Side-chain choices in a nanobody against a bacterial toxin

The starting design was a 122-residue nanobody modelled against a bacterial toxin, with all three of its binding loops (CDRs) touching the target. Effects on binding, like the structures, are model predictions, and experiments might show otherwise.

Target: MIIWDREKNEWLKKERNISFEDIELAILEDRVIDILEHPNREKYLNQKLLIVEIENYAYVAPYVEDEEGNIFLKTIFPSRKYTKKYLRGGKNDK

Starting nanobody: EVQLVESGGGLVQPGGSLRLSCAASGFNDIVLRLAWYRQAPGKGRELVAGIPLGVLIKYADSVKGRFTISRDNAKNTLYLQMNSLRPEDTAVYYCAARVLIRRGGSRVVDYWGQGTLVTVSS

Computed backbone of the complex, before any changes:
């Protein structure tokens, strides 16, 4: 299952115009670009970064897997770095 | 190297059932999705059912309620249970894997089996 905190999802909708449902849809539509280990392993040892394409832009959803195999999504943020890396071939959009 | 081998295809009467199997091997990388596709003569390949990230399930509208996708992680085997088969389900069925390869930078590669023919006819 993919699960998330309800209150965090409402905050994301309000503050970032994105939702965990948008991430779930991107997964269902084969728009996963990459999965990376979290760069700060000491603070976020079991956390991975799910990178998806939504409307030709890269979004990052950090997540953990629980003991039952569920994927718990923590947050969502857009990424200029990964948009350039995966979607633009190095071309600057901004 | 990833290898996918389908089995279980054959000739069946309308209303009948078949169970397709896909033996998967050689996974040294992250599997983003396992799926069944089909291709009828003269048509393009279309998604039948998939298991993205091993935690979601997706079906084509034309097979919902009749087909069931599942996997056995211990045997690395993907299944498609096909019930209430119709002549329109006649196709070559392909097992497919979308894999994230991390060697030399991350890239996504699709692997396909050779296909198994399903014929639904009187």
């Amino acid at each position: 299952m993919i699960i998330w905190d309800r209150e965090k999802n409402e905050w994301l909708k309000k503050e970032r115009n994105i939702s965990f449902e948008d991430i779930e849809l991107a997964i269902l539509e084969d728009r996963v670009i990459d999965i990376l280990e979290h760069p700060n392993r000491e603070k976020y040892l079991n956390q991975k970064l799910l990178i998806v394409e939504i409307e030709n832009y890269a979004y990052v959803a950090p997540y953990v897997e629980d003991e039952e195999g569920n994927i718990f999504l923590k947050t969502i943020f857009p990424s200029r770095k990964y948009t350039k890396k995966y979607l633009r071939g190095g071309k600057n959009d901004k | 190297e990833v290898q996918l081998v389908e089995s279980g295809g054959g000739l069946v009467q309308p209303g009948g059932s078949l169970r397709l199997s896909c033996a998967a091997s050689g996974f040294n990388d992250i599997v983003l999705r396992l799926a069944w596709y089909r291709q009828a003569p003269g048509k393009g390949r279309e998604l039948v059912a998939g298991i993205p990230l091993g935690v979601l399930i997706k079906y084509a509208d034309s097979v919902k309620g009749r087909f069931t996708i599942s996997r056995d992680n211990a045997k690395n085997t993907l299944y498609l249970q096909m019930n209430s088969l119709r002549p329109e389900d006649t196709a070559v069925y392909y097992c497919a894997a979308r894999v994230l390869i991390r060697r030399g930078g991350s890239r996504v590669v699709d692997y396909w089996g050779q296909g198994t023919l399903v014929t639904v006819s009187s």

Numbering is sequential along each chain and follows no antibody scheme. In CDR2, Pro52, Leu53, Val55 and Leu56 covered a largely hydrophobic target patch made of Ile2, Ile71 and the helix residues Glu24, Ile27 and Leu28. CDR1 and CDR3 met the target stretch from Asp30 to Ile35, which offered acidic side chains, hydrophobic side chains and exposed backbone. Each mutant was made from, and compared with, the best design so far, called the reference.

The first mutation, L100Y, changed a CDR3 leucine that lay against target Asp34. Predicted binding was far weaker. The model could not place the mutant reliably, so any explanation is tentative, but the ring may have been too bulky.

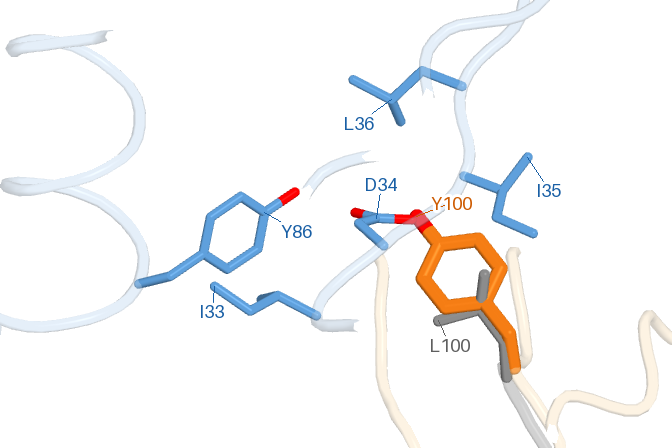
L100Y overlaid on the reference pose, with the old side chain gray, the new one orange, and target residues including Asp34 and Ile35 blue. Throughout, dashed lines are the polar contacts of just the one model drawn; the text follows the consensus of the predictions, so the two can differ.

K58E reversed the charge of a CDR2 lysine that only grazed target Leu28. Computed binding went down sharply, and no dependable pose emerged. So light a contact does not explain the loss, though the target's acidic residues may have repelled the glutamate.

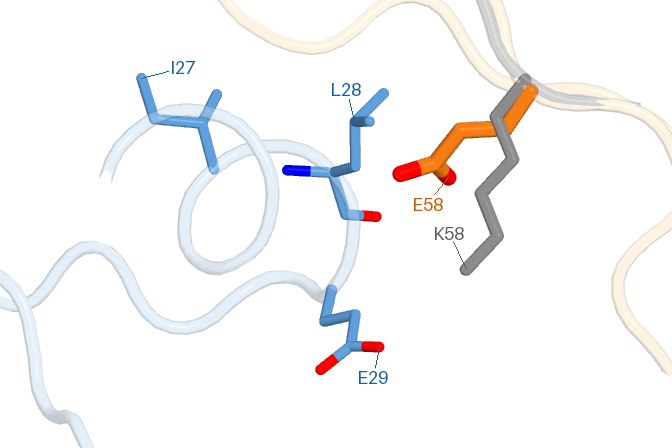
K58E overlaid on the reference pose, near target Ile27, Leu28 and Glu29.

In CDR3, S106N replaced a serine hydrogen-bonded to target Asp34. Predicted binding was about the same. Asparagine made that bond too, suggesting that another small polar residue could serve. The reference kept serine.

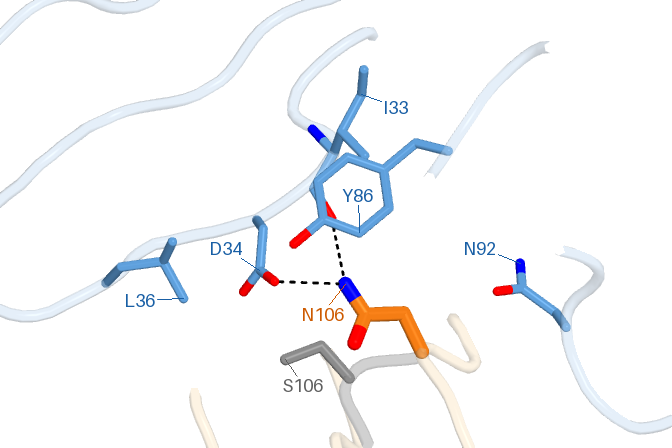
S106N near target Asp34 and Leu36.

Arg102 of CDR3 hydrogen-bonded to the backbone of target Ile35, and R102Y made it a tyrosine. By the model, this mutant was much less likely to bind. Its placement was uncertain; perhaps a rigid, neutral ring could not stand in for a flexible, positive chain.

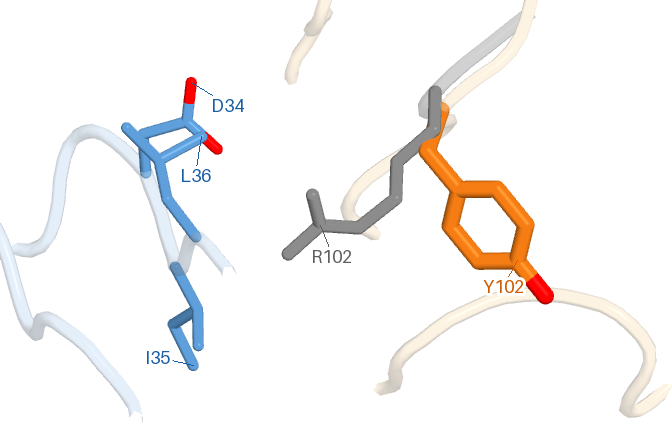
R102Y overlaid on the reference pose, beside target Asp34, Ile35 and Leu36.

R102K exchanged the same arginine, with its bond to target Ile35, for lysine. Computed binding went up, and this mutant became the reference. Lys102 kept the backbone bond and formed a salt bridge with target Asp34. Its compact charged tip may have fitted well between the two partners.

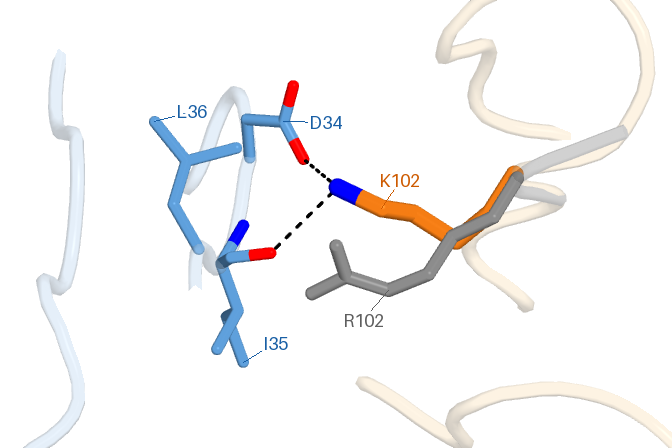
R102K beside target Asp34, Ile35 and Leu36.

L56F enlarged the CDR2 leucine nestled among target Ile2, Glu24, Ile27 and Leu28. Predicted binding was weaker. Phenylalanine touched the same residues, so the contacts do not explain the result, although a flat ring may have matched the surface less well than a branched chain.

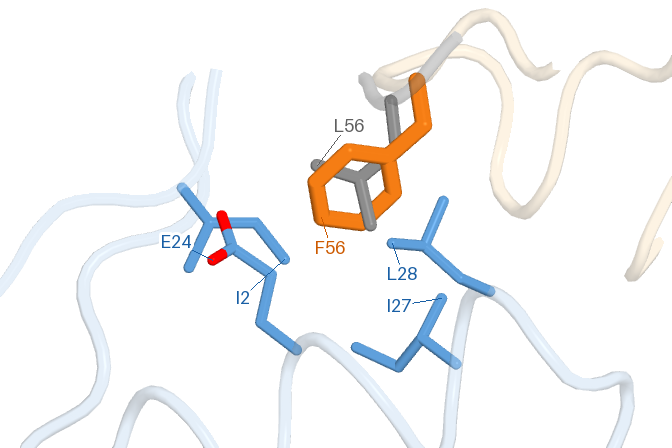
L56F among target Ile2, Glu24, Ile27 and Leu28.

In CDR1, R33K shortened the residue that formed a salt bridge with target Asp30. The model found this mutant more likely to bind, making it the new reference, with both Lys33 and Lys102. Lys33 preserved the bridge and also rested against Asp30, which suggests a snugger fit for the same charge.

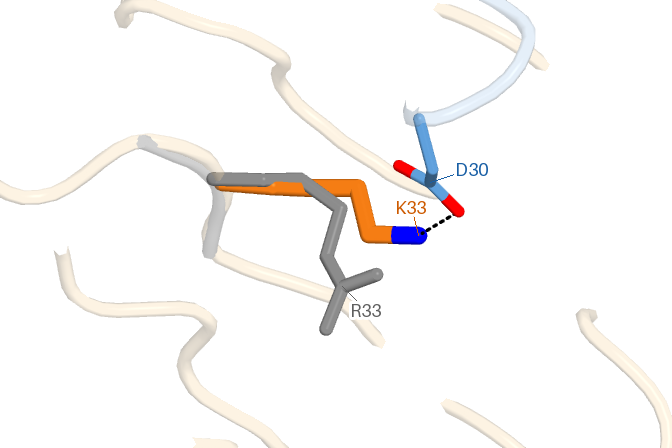
R33K beside target Asp30.

K102R restored arginine where the binder's lysine linked target Asp34 and the Ile35 backbone. Computed binding went down, so lysine stayed. This time arginine made both links and also touched target Leu36, while binder Lys58 lost its packing against target Leu28. Lysine's advantage therefore probably lay in how the whole binder sat, more than in the salt bridge alone.

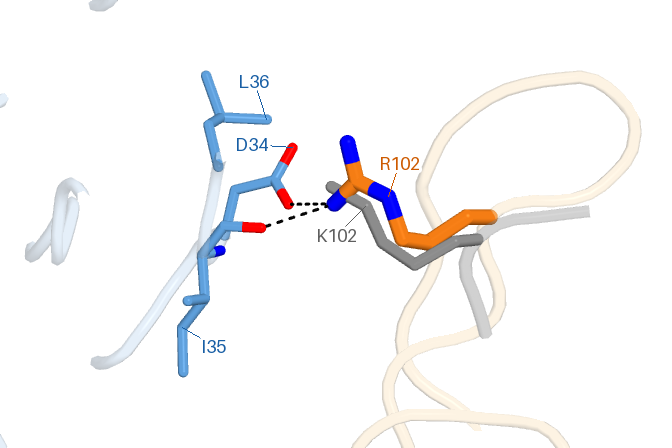
K102R beside target Asp34, Ile35 and Leu36.

L32R put a charge in place of the CDR1 leucine resting on target Val32. Predicted binding was much weaker. Arg32 still touched Val32, bonded to its backbone and formed a salt bridge with target Asp30, as binder Arg98 now did too. However, binder Lys33 lost its hold on Asp30, and Pro52 left target Leu28. The new bonds apparently displaced a better arrangement.

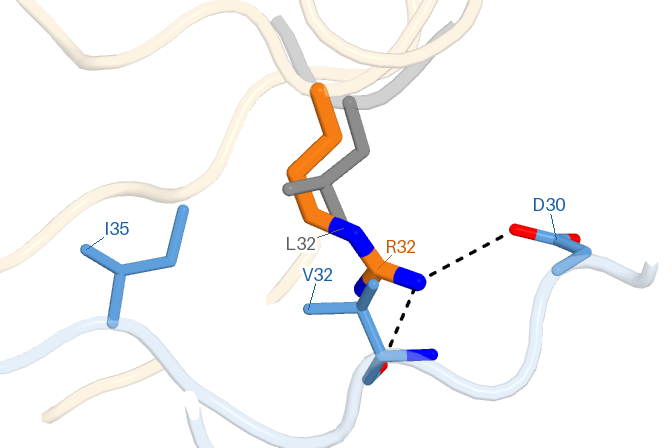
L32R near target Asp30, Val32 and Ile35.

S106M swapped the serine bonded to target Asp34 for methionine. Computed binding fell steeply, and the model found no convincing placement. Methionine is longer and cannot donate that hydrogen bond, and either difference could have mattered.

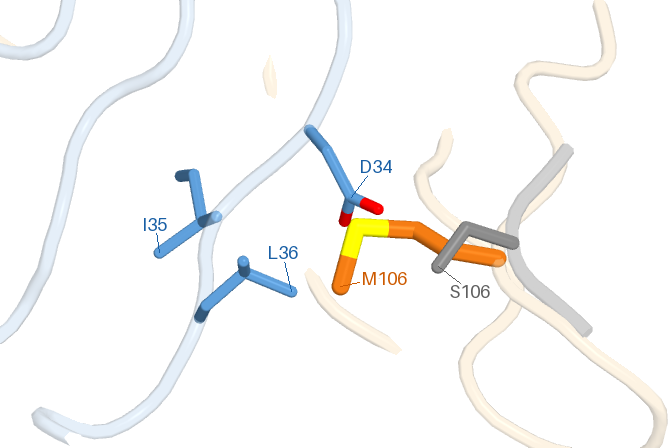
S106M overlaid on the reference pose, near target Asp34, Ile35 and Leu36.

Arg98 of CDR3 lay against target Asp30 and hydrogen-bonded to its backbone. With R98L, the nanobody was far less likely to bind, by the model. Leucine merely brushed target Ile27 and Val32, and binder Pro52 lost contact with Ile27. A short, nonpolar chain probably could not hold the Asp30 loop.

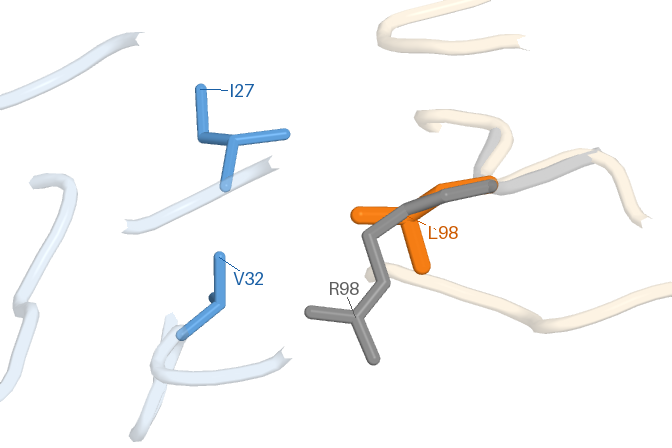
R98L near target Ile27 and Val32, with the reference binder overlaid on the mutant's pose.

L56W placed tryptophan where leucine touched target Ile2, Glu24, Ile27 and Leu28. Predicted binding weakened greatly. Neither Trp56 nor binder Pro52 reached Ile27, binder Ile30 left target Ile35, and binder Lys58 lost a hydrogen bond it had made to the Leu28 backbone in the reference. The large ring may have levered the binder out of position.

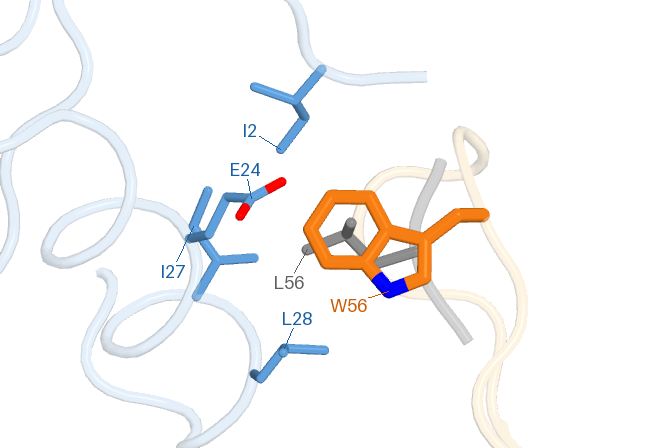
L56W with target Ile2, Glu24, Ile27 and Leu28.

S106Y replaced the serine partner of target Asp34 with tyrosine. Computed binding dropped a long way, leaving no trustworthy pose. Since tyrosine also has a hydroxyl, size seems the likely problem, consistent with the asparagine and methionine results.

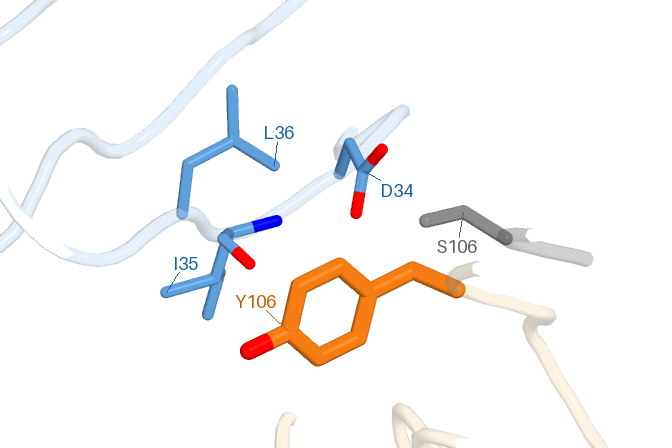
S106Y overlaid on the reference pose, near target Asp34, Ile35 and Leu36.

L56Y put tyrosine into the leucine's place between target Ile2 and the helix. The model rated it much less likely to bind. Tyr56 gained a hydrogen bond to target Glu24 but lost Ile27. Binder Pro52 parted from target Ile27 and Leu28, and binder Lys58 lost its backbone bond. All three aromatics had fared worse than leucine, suggesting limited room.

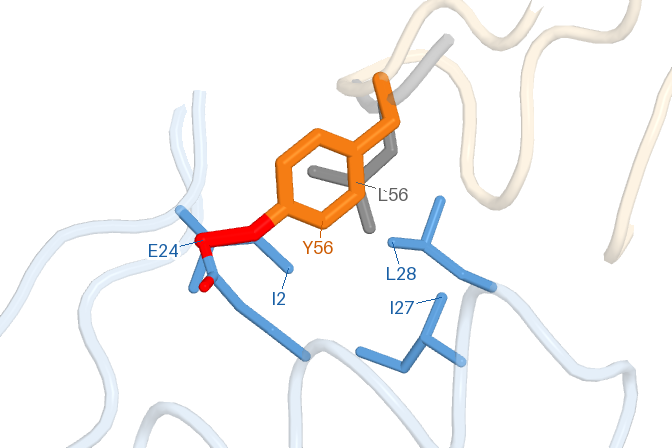
L56Y with target Ile2, Glu24, Ile27 and Leu28.

R98K substituted lysine for the arginine that touched target Asp30 and bonded to its backbone. Predicted binding hardly changed, and arginine was retained. Lysine stayed against Asp30 without the hydrogen bond. Given the leucine result, length and positive charge probably mattered more than that bond.

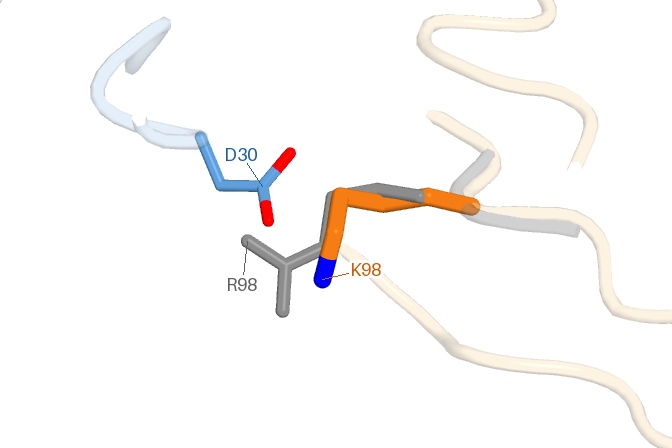
R98K beside target Asp30.

G104P changed a CDR3 glycine that had no lasting contact with the target. Computed binding stayed about level. Proline made no steady contact either, and the loop seemed to tolerate its stiffness. The reference kept glycine.

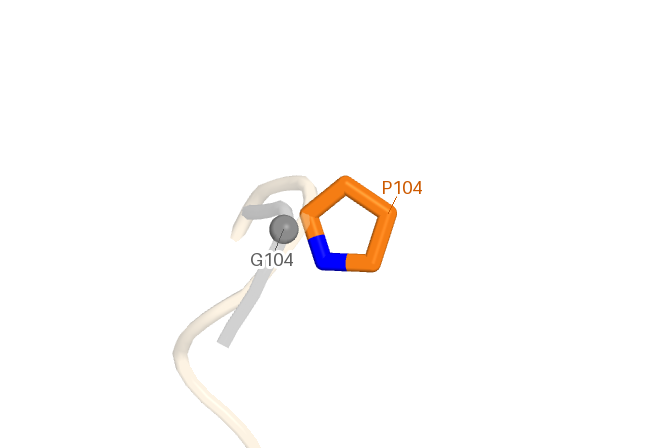
G104P, with no target residue close enough to be drawn.

P52Y replaced the CDR2 proline lying against target Ile27 and Leu28. Predicted binding was stronger, and the mutation was kept. Tyr52 touched the same pair, while binder Lys58 lost its bond to the Leu28 backbone. These contacts do not account for the gain, though the ring may have covered the helix more fully.

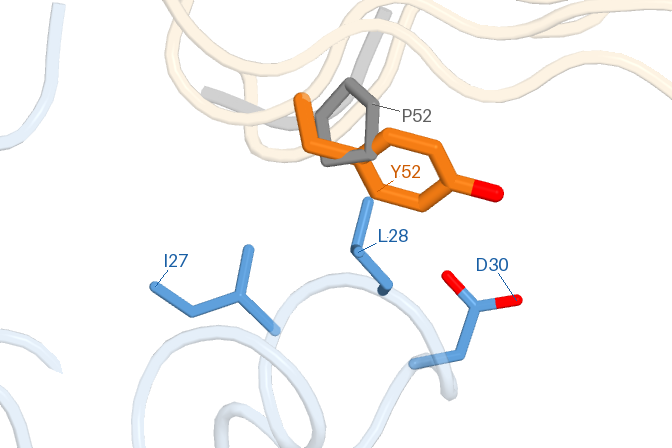
P52Y near target Ile27, Leu28 and Asp30.

The best design overall thus carried R33K, P52Y and R102K. Its predicted binding was far stronger than that of the start, and its interface was modelled with confidence.

Final nanobody: EVQLVESGGGLVQPGGSLRLSCAASGFNDIVLKLAWYRQAPGKGRELVAGIYLGVLIKYADSVKGRFTISRDNAKNTLYLQMNSLRPEDTAVYYCAARVLIKRGGSRVVDYWGQGTLVTVSS

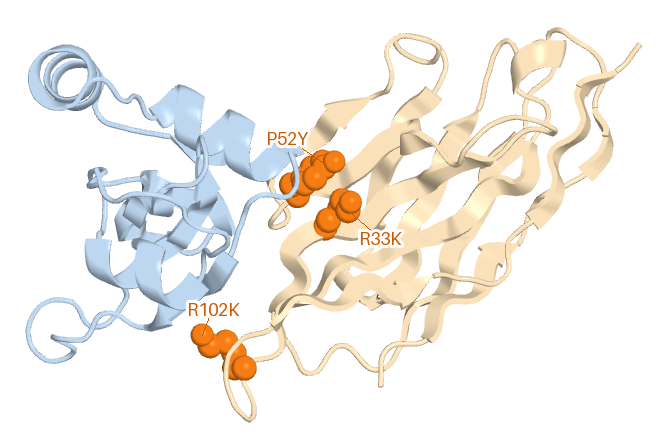
The whole final complex, with the target pale blue, the binder pale orange, and side chains that differ from the start as orange spheres.

Against this target, the predictions favored hydrophobic cover over Ile27 and Leu28, with tyrosine at binder position 52 and leucine at 56. They also favored positive side chains facing the aspartates: Lys33 and either arginine or lysine at 98 for target Asp30, and Lys102 for target Asp34 and the Ile35 backbone. Binder position 106 suited a small hydrogen-bond donor, serine or asparagine, while Leu32 and Leu100 supplied packing along the target stretch from Val32 to Ile35. Binder Ile30, Leu53 and Val55 made hydrophobic contacts too, but were never varied.

The predictions disfavored aromatic rings at binder position 56, tyrosine at 100 or 102, bulky residues at 106, glutamate at 58, leucine at 98 and arginine at 32. They rewarded side chains that left the main neighboring contacts in place, and an extra hydrogen bond or salt bridge did not make up for disturbing those contacts.